# Antibody designs against a GIY-YIG nuclease family protein

The target, a GIY-YIG nuclease family protein from Streptomyces: MFYSVQTAQLRKSAEYLGTETFPGYCYVVLLPDETVKIGYSNTSETLQQRMKRLKRESEKDHGPGFEVLAVLPGGCAMEAVLHHRFYKSRIMGRGERFEFSDEIQDFLAAAPRLSLDLS

The starting antibody Fv, with heavy (HC) and light (LC) chains each numbered sequentially: VH: QVQLVESGGGVVQPGRSLRLSCAASGFTKKDPSMHWVRQAPGKGLEWVAVIRVYLDKKYYADSVKGRFTISRDNSKNTLYLQMNSLRAEDTAVYYCARLEAGDGSGNYRAFIWGQGTMVTVSS VL: DIQMTQSPSTLSASVGDRVTITCRASQSIGSNLAWYQQKPGKAPKLLIYKANNLESGVPLRFSGSGSGTEFTLTISSLQPDDFATYYCQQESFIWTFGQGTKVEIK

This is the structural model for those sequences.
Amino acid sequence: MFYSVQTAQLRKSAEYLGTETFPGYCYVVLLPDETVKIGYSNTSETLQQRMKRLKRESEKDHGPGFEVLAVLPGGCAMEAVLHHRFYKSRIMGRGERFEFSDEIQDFLAAAPRLSLDLS
Amino acid sequence: QVQLVESGGGVVQPGRSLRLSCAASGFTKKDPSMHWVRQAPGKGLEWVAVIRVYLDKKYYADSVKGRFTISRDNSKNTLYLQMNSLRAEDTAVYYCARLEAGDGSGNYRAFIWGQGTMVTVSS
Amino acid sequence: DIQMTQSPSTLSASVGDRVTITCRASQSIGSNLAWYQQKPGKAPKLLIYKANNLESGVPLRFSGSGSGTEFTLTISSLQPDDFATYYCQQESFIWTFGQGTKVEIK
């Protein structure tokens, strides 16, 4: 298991203040190999541009199959919360990759969805 | 004990339709992707279709696109392949395959296969 | 579309031989390759996933290697149970199979 003291502190602050008070977005994506990536974006690059880059990078060796499952407010704070929440689904040696487990699917069923144009 | 059982194969004339079923039992995890793969007599394996169950997204090999439809009935835990406008070249054993949970090492790909069902398309 | 080419198409070998089967992809697939064994009248059986990971219950005499465009399945000491046809498969949610390699008794 890998994480830093800064990540743990960020999670605790998010639990205290509410994740929506933190800038940026947290994304949950399904990769062509059927694994889940949970990451964040806080750059001037639009979320759409970032998703297009992730799609291109993930599909270069796998072919098609990249999908955006959720986009949540709270940037890296929300990412820290979700990484902790889903630690049992984490793929060893890949700190931001997860099995597409029942617990993640259940969470996503309750989460709001955003429509992005990745074309 | 996890198991996939295909059924619905038979002998049909060209241009007719068949519906294949794949009954899944013993699986405890929610549905990942499910596939159909076929093998013509004396030939190699050919992928036919996949459904990503959570997304309800379906993909087909070019050889069957527009003629075959993959679907799933969540209430019966059953995968279907509706095969329309059948041709002689569709003659094959049809297998279903389902993703099973990996070992947590980052390789989430263990597939369980059924026994297959034979489809023969001939005059 | 990615094409998978196996060599040889047929291989004659004796019990105890070291057997090597090669699979080439028409473009890089990273390490996203599986190997299957199939006996007549049976469904394919997974041997190797992600190029070099042995599936549970598969004998240790089987191993896989390679990345990018060239991959190898090796049987270190062929046993009677190993006479079968072997397929490589590109691992994605859209699958592509090699044409197969039949391993026959010499």

All structures here are computed models, and all binding outcomes are predictions rather than measurements.

## Design 1

Is the HC R52K variant predicted to bind better than the start?

No, it is predicted to be far worse. In CDR-H2, R52 forms a salt bridge with target E34, hydrogen-bonds to the G65 backbone and lies against L30. With lysine, no reliable binding arrangement emerges. Charge alone seems insufficient, perhaps because lysine lacks arginine's reach and broad hydrogen-bonding head.

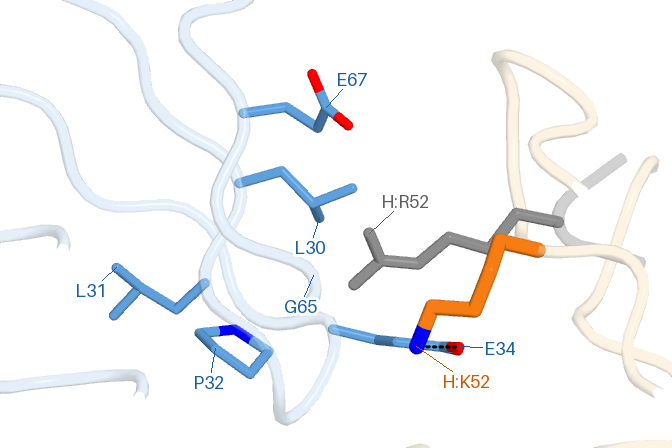
HC R52K near target L30, E34 and G65, with the old side chain gray, the new one orange and target residues blue. Only one of the repeated predictions is pictured each time, with dashes for its possible hydrogen bonds; the text counts only contacts that most of the models share.

## Design 2

With HC Y54F, is binding tightened or loosened?

Tightened, the model suggests. The CDR-H2 tyrosine rests against target L69, F100, Q105 and L108, and phenylalanine keeps all but L69. This largely nonpolar patch plausibly prefers a ring without a hydroxyl. Neighboring HC V53 also gains contact with target L30 and E34. This design becomes the running best.

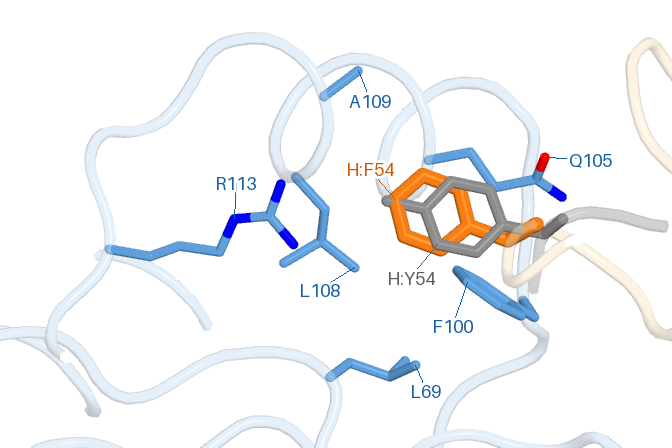
HC Y54F with target L69, F100, Q105 and L108.

## Design 3

What is the likely effect of LC K50Y?

A predicted loss in binding. Lysine in CDR-L2 pairs with target D33, whereas tyrosine leans on target R94 instead. The new contact apparently cannot repay the lost salt bridge, and K50 stays.

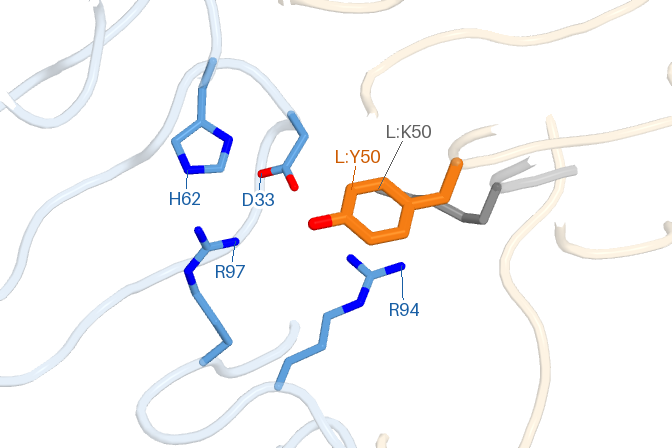
LC K50Y with target D33 and R94.

## Design 4

Relative to the running best, would HC F54Q, L55H and Y108H be expected to raise or lower binding?

Lower it sharply, most likely. Q54 reaches target L69 and F100 but loses Q105 and L108. H55 keeps L69 but gives up L30 and E67, and H108 loses tyrosine's faint touch on target D33. Making CDR-H2 more polar probably hurts, though no edit is isolated.

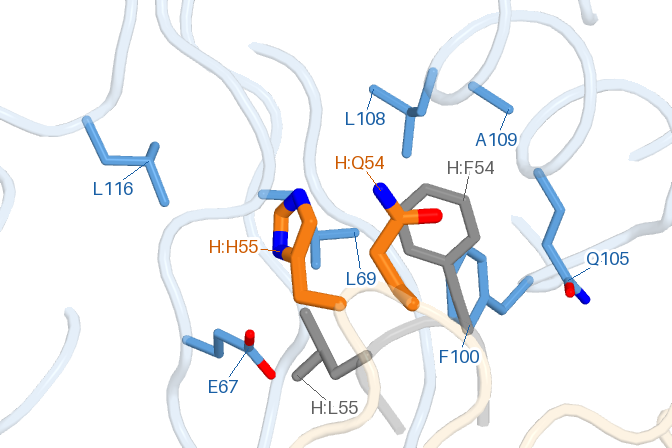
HC F54Q and L55H with target E67, L69, F100 and L108.

## Design 5

Does combining HC L55F with LC S28I and F93Y gain or lose affinity?

It loses predicted affinity. F55 adds target F100 to leucine's contacts, but I28 drops serine's hydrogen bond to the target D61 backbone. Y93 stays against target P64 and G65 while its backbone bond moves from P32 to E34. The LC K50 salt bridge also disappears. The polar losses may outweigh the added packing.

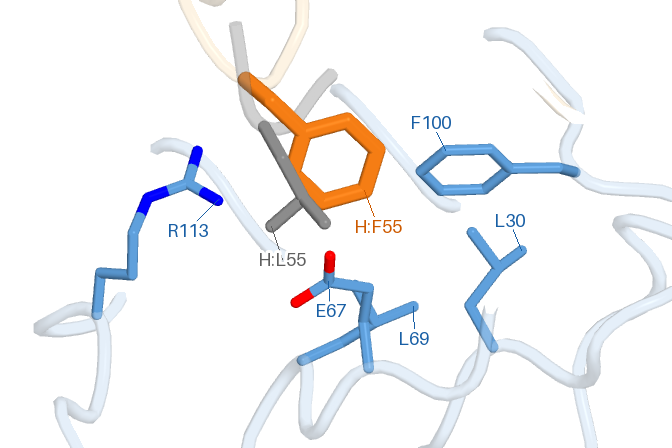
HC L55F with target L30, E67, L69 and F100.

## Design 6

By your best estimate, do HC F54Y and K57A with LC N52S strengthen, weaken or preserve binding?

They weaken it greatly, by this prediction. Y54 restores the less favored ring, although it now hydrogen-bonds to the target L108 backbone. A57 cannot form lysine's salt bridge with target E67, and LC position 52 makes no lasting contact either way. The heavy-chain edits are the likelier causes.

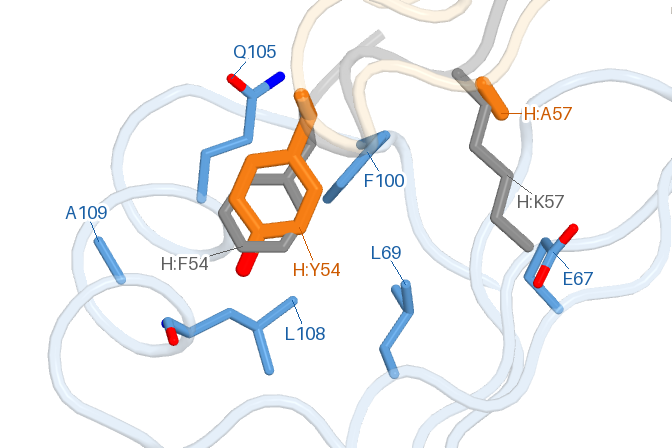
HC F54Y and K57A with target E67, F100 and L108.

## Design 7

Is the variant with HC F54V, HC L55A and LC N32H predicted to be the better binder?

No, it is predicted to be much worse. V54 retains only target F100, A55 merely grazes E67, and the antibody shifts position. H32 gains a hydrogen bond to target H62, but this apparently cannot offset shrinking the hydrophobic side chains of CDR-H2.

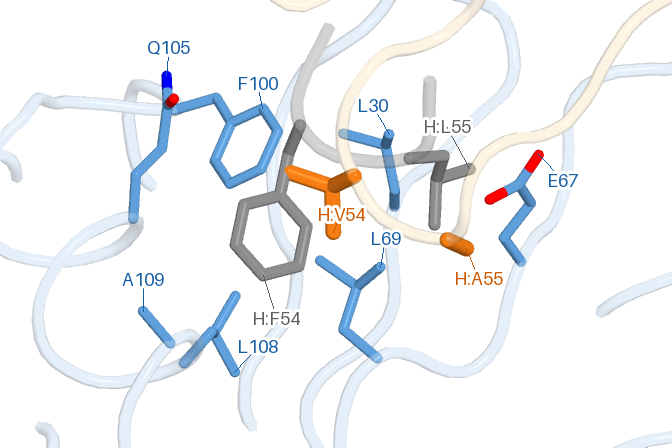
HC F54V and L55A with target L30, E67, L69 and F100.

## Design 8

With HC F54E, is binding tightened or loosened?

Greatly loosened, by the look of the prediction. Phenylalanine covers target F100, Q105 and L108, whereas the glutamate variant yields no trustworthy complex. Removing the ring and putting a charge against a greasy surface are probably both costly.

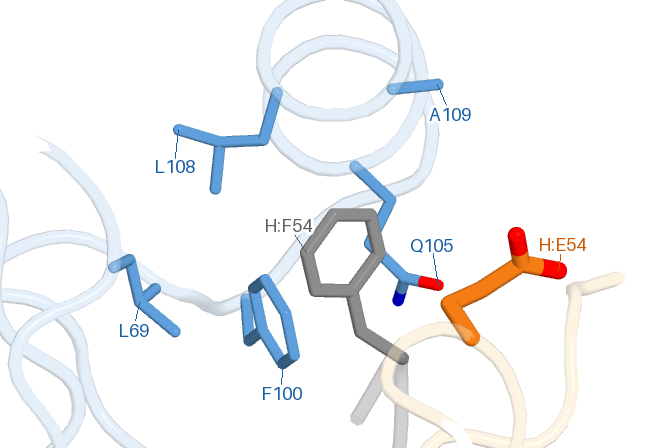
HC F54E with target F100, Q105 and L108.

## Design 9

What is the likely effect of HC P32I, L99R and N107L?

A predicted gain in binding. In CDR-H1, I32 settles against target E34 and F100, where proline had no steady contact. In CDR-H3, R99 turns leucine's slight touch on E34 into a salt bridge, and L107 brushes target E99, which asparagine did not. HC F54 also picks up target L69 and R113. Better packing and charge pairing may both contribute, but the credit cannot be divided. All three edits enter the running best.

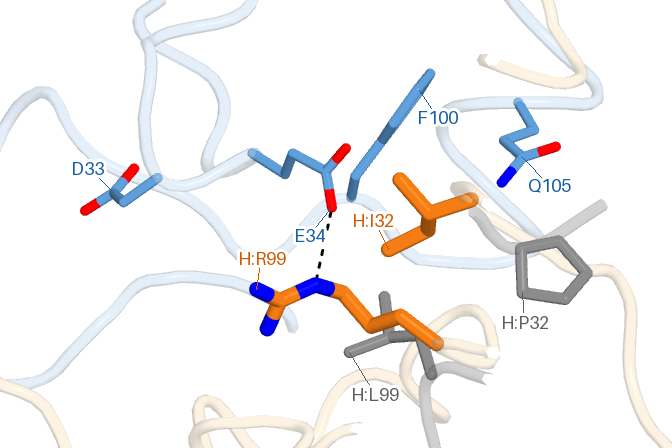
HC P32I and L99R with target E34 and F100.

## Design 10

Would HC K57A with LC S92L and W95Y be expected to raise or lower binding?

Lower it, most likely. A57 loses the salt bridge to target E67, although HC R52 gains one. In CDR-L3, L92 trades a hydrogen bond to the target H62 backbone for packing against P32, D33 and H62. Y95 skims target E34, where tryptophan had no stable contact. These exchanges do not single out a cause.

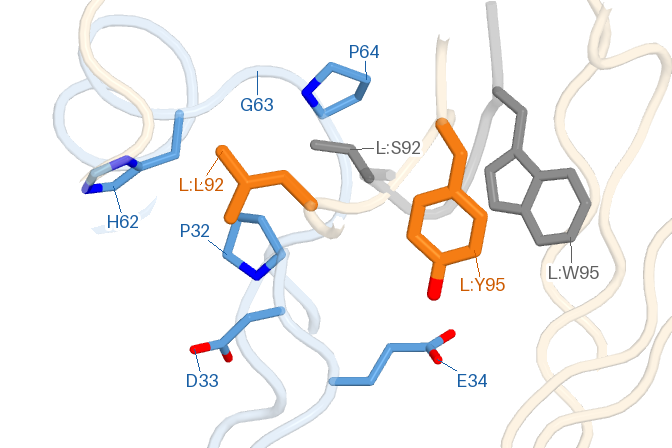
LC S92L and W95Y with target P32, D33, E34 and H62.

## Design 11

Does the LC F93H variant gain or lose affinity compared with the running best?

Neither; predicted affinity is conserved. Histidine sits against target P64 and G65 as phenylalanine does, and adds a backbone hydrogen bond with P64. This site seems to accept a more polar ring, but without an advantage, so F93 stays.

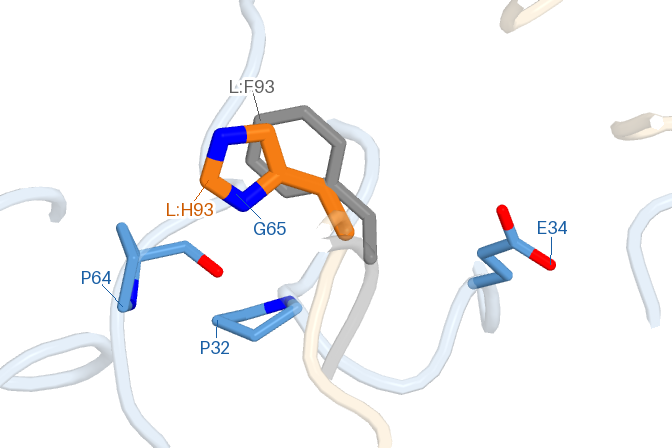
LC F93H with target P64 and G65.

## Design 12

Do HC R52L and G106F with LC F93R strengthen, weaken or preserve binding?

They preserve it, by this prediction. L52 packs against target L30 and E67 but loses the E34 salt bridge and G65 backbone bond. LC R93 supplies both, while F106 keeps glycine's backbone bond to target E99.

One arginine apparently substitutes for another, and HC R99 is now present too. That could explain why leucine is tolerated here when lysine was not in design 1. The running best is unchanged.

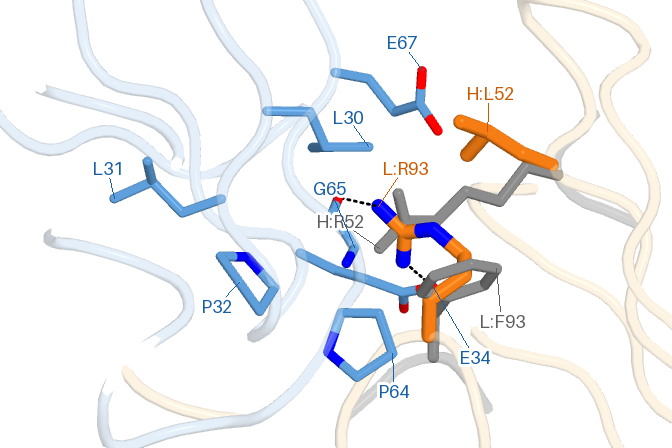
LC F93R and HC R52L with target L30, E34, G65 and E67.

## Design 13

Is the HC F54K variant predicted to be the better binder?

No, it is predicted to be far worse. F54 now nestles among target L69, F100, L108, A109 and R113, while lysine only glances off Q105 and A109. With both charges faring badly, the patch appears to need a broad nonpolar face.

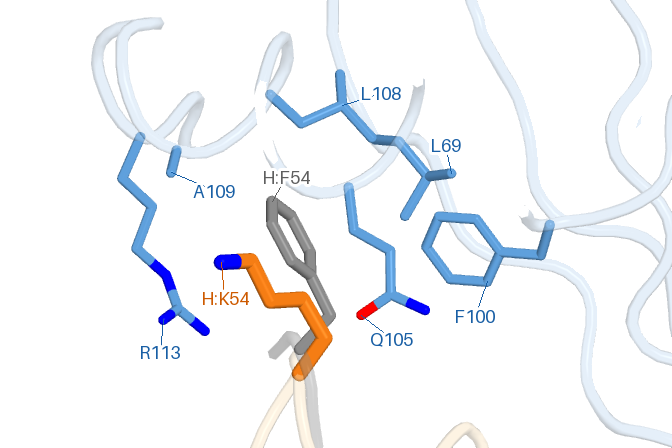
HC F54K with target L69, F100, L108, A109 and R113.

## Design 14

With LC S28N, is binding tightened or loosened?

Seemingly neither, in the model. Asparagine in CDR-L1 stays against target D61 but loses serine's hydrogen bond to its backbone. That bond seems dispensable, and the edit is not kept.

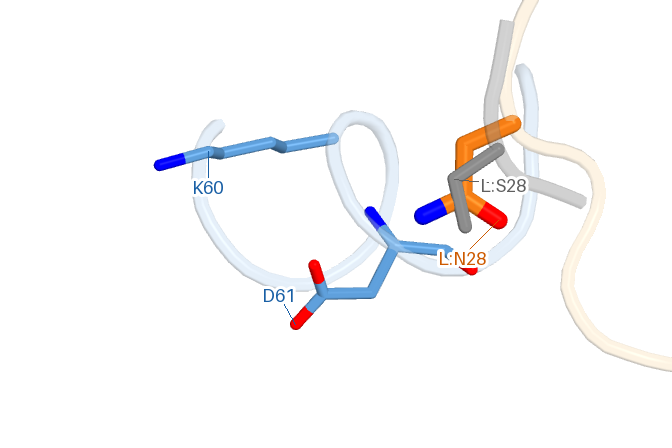
LC S28N with target K60 and D61.

## Design 15

What is the likely effect of LC N32T?

No real change is predicted. Threonine replaces a hydrogen bond to the target H62 backbone with packing against that residue. Either small polar side chain appears adequate, and N32 remains.

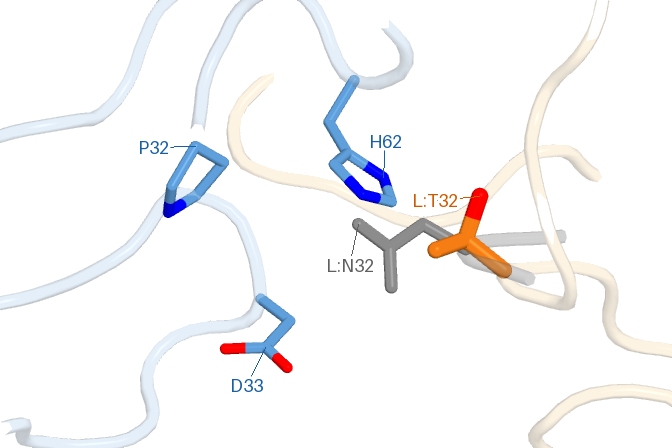
LC N32T with target P32, D33 and H62.

## Design 16

Would LC S92L alone be expected to raise or lower binding?

Neither; it would likely leave binding unchanged. Leucine again swaps serine's bond to the target H62 backbone for packing against P32, D33 and H62, and is not adopted. This suggests that the loss in design 10 involves HC K57A, LC W95Y or the combination.

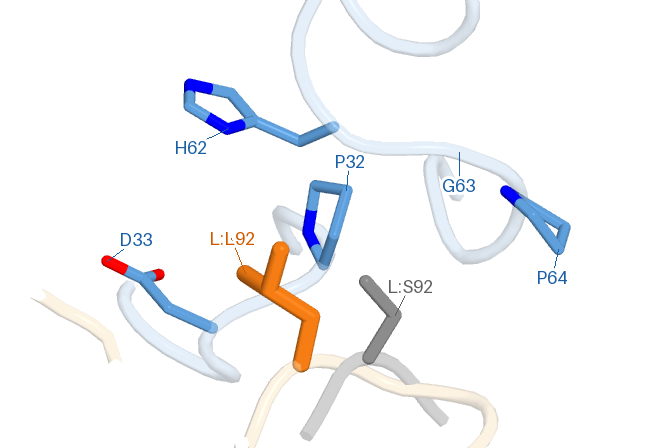
LC S92L with target P32, D33 and H62.

## Design 17

Does the HC D31Y variant gain or lose affinity?

Neither; computed affinity is about the same. Aspartate and tyrosine alike make only fleeting contact with target Q105, so this CDR-H1 side chain probably lies too far out to matter. D31 stays.

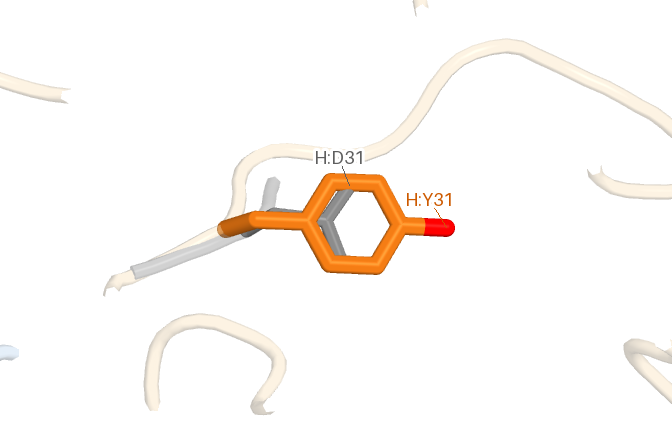
HC D31Y, with no target residue close enough to be drawn.

## What this target wants

The overall best is design 9, carrying HC P32I, Y54F, L99R and N107L: VH: QVQLVESGGGVVQPGRSLRLSCAASGFTKKDISMHWVRQAPGKGLEWVAVIRVFLDKKYYADSVKGRFTISRDNSKNTLYLQMNSLRAEDTAVYYCARREAGDGSGLYRAFIWGQGTMVTVSS VL: DIQMTQSPSTLSASVGDRVTITCRASQSIGSNLAWYQQKPGKAPKLLIYKANNLESGVPLRFSGSGSGTEFTLTISSLQPDDFATYYCQQESFIWTFGQGTKVEIK

It is predicted to bind far better than the start, with moderate confidence in the modeled interface.

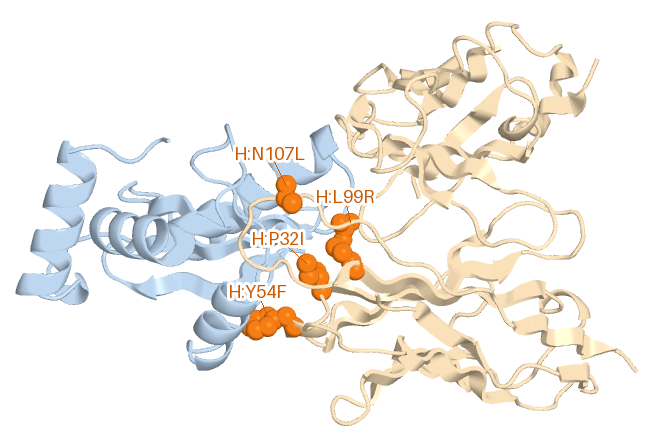
The final complex, with the target pale blue, the binder pale orange and side chains that differ from the start as orange spheres.

The predictions favor phenylalanine at HC 54 against the patch around target L69, F100 and L108, with hydrophobic support from HC L55 and I32. They also favor positive partners for the target's acidic residues: HC R52 and R99 at E34, LC K50 at D33 and, less certainly, HC K57 at E67. The CDR-H3 backbone adds hydrogen bonds to target E99 and D102.

LC positions 28, 32, 92 and 93, facing target D61 to G65, each tolerate the single edit tried, as does HC 31, but offer no predicted gain. The predictions argue against charge at HC 54, combinations that make HC 54 and 55 smaller or more polar, losing LC K50, and replacing HC R52 without another arginine to serve target E34 and G65.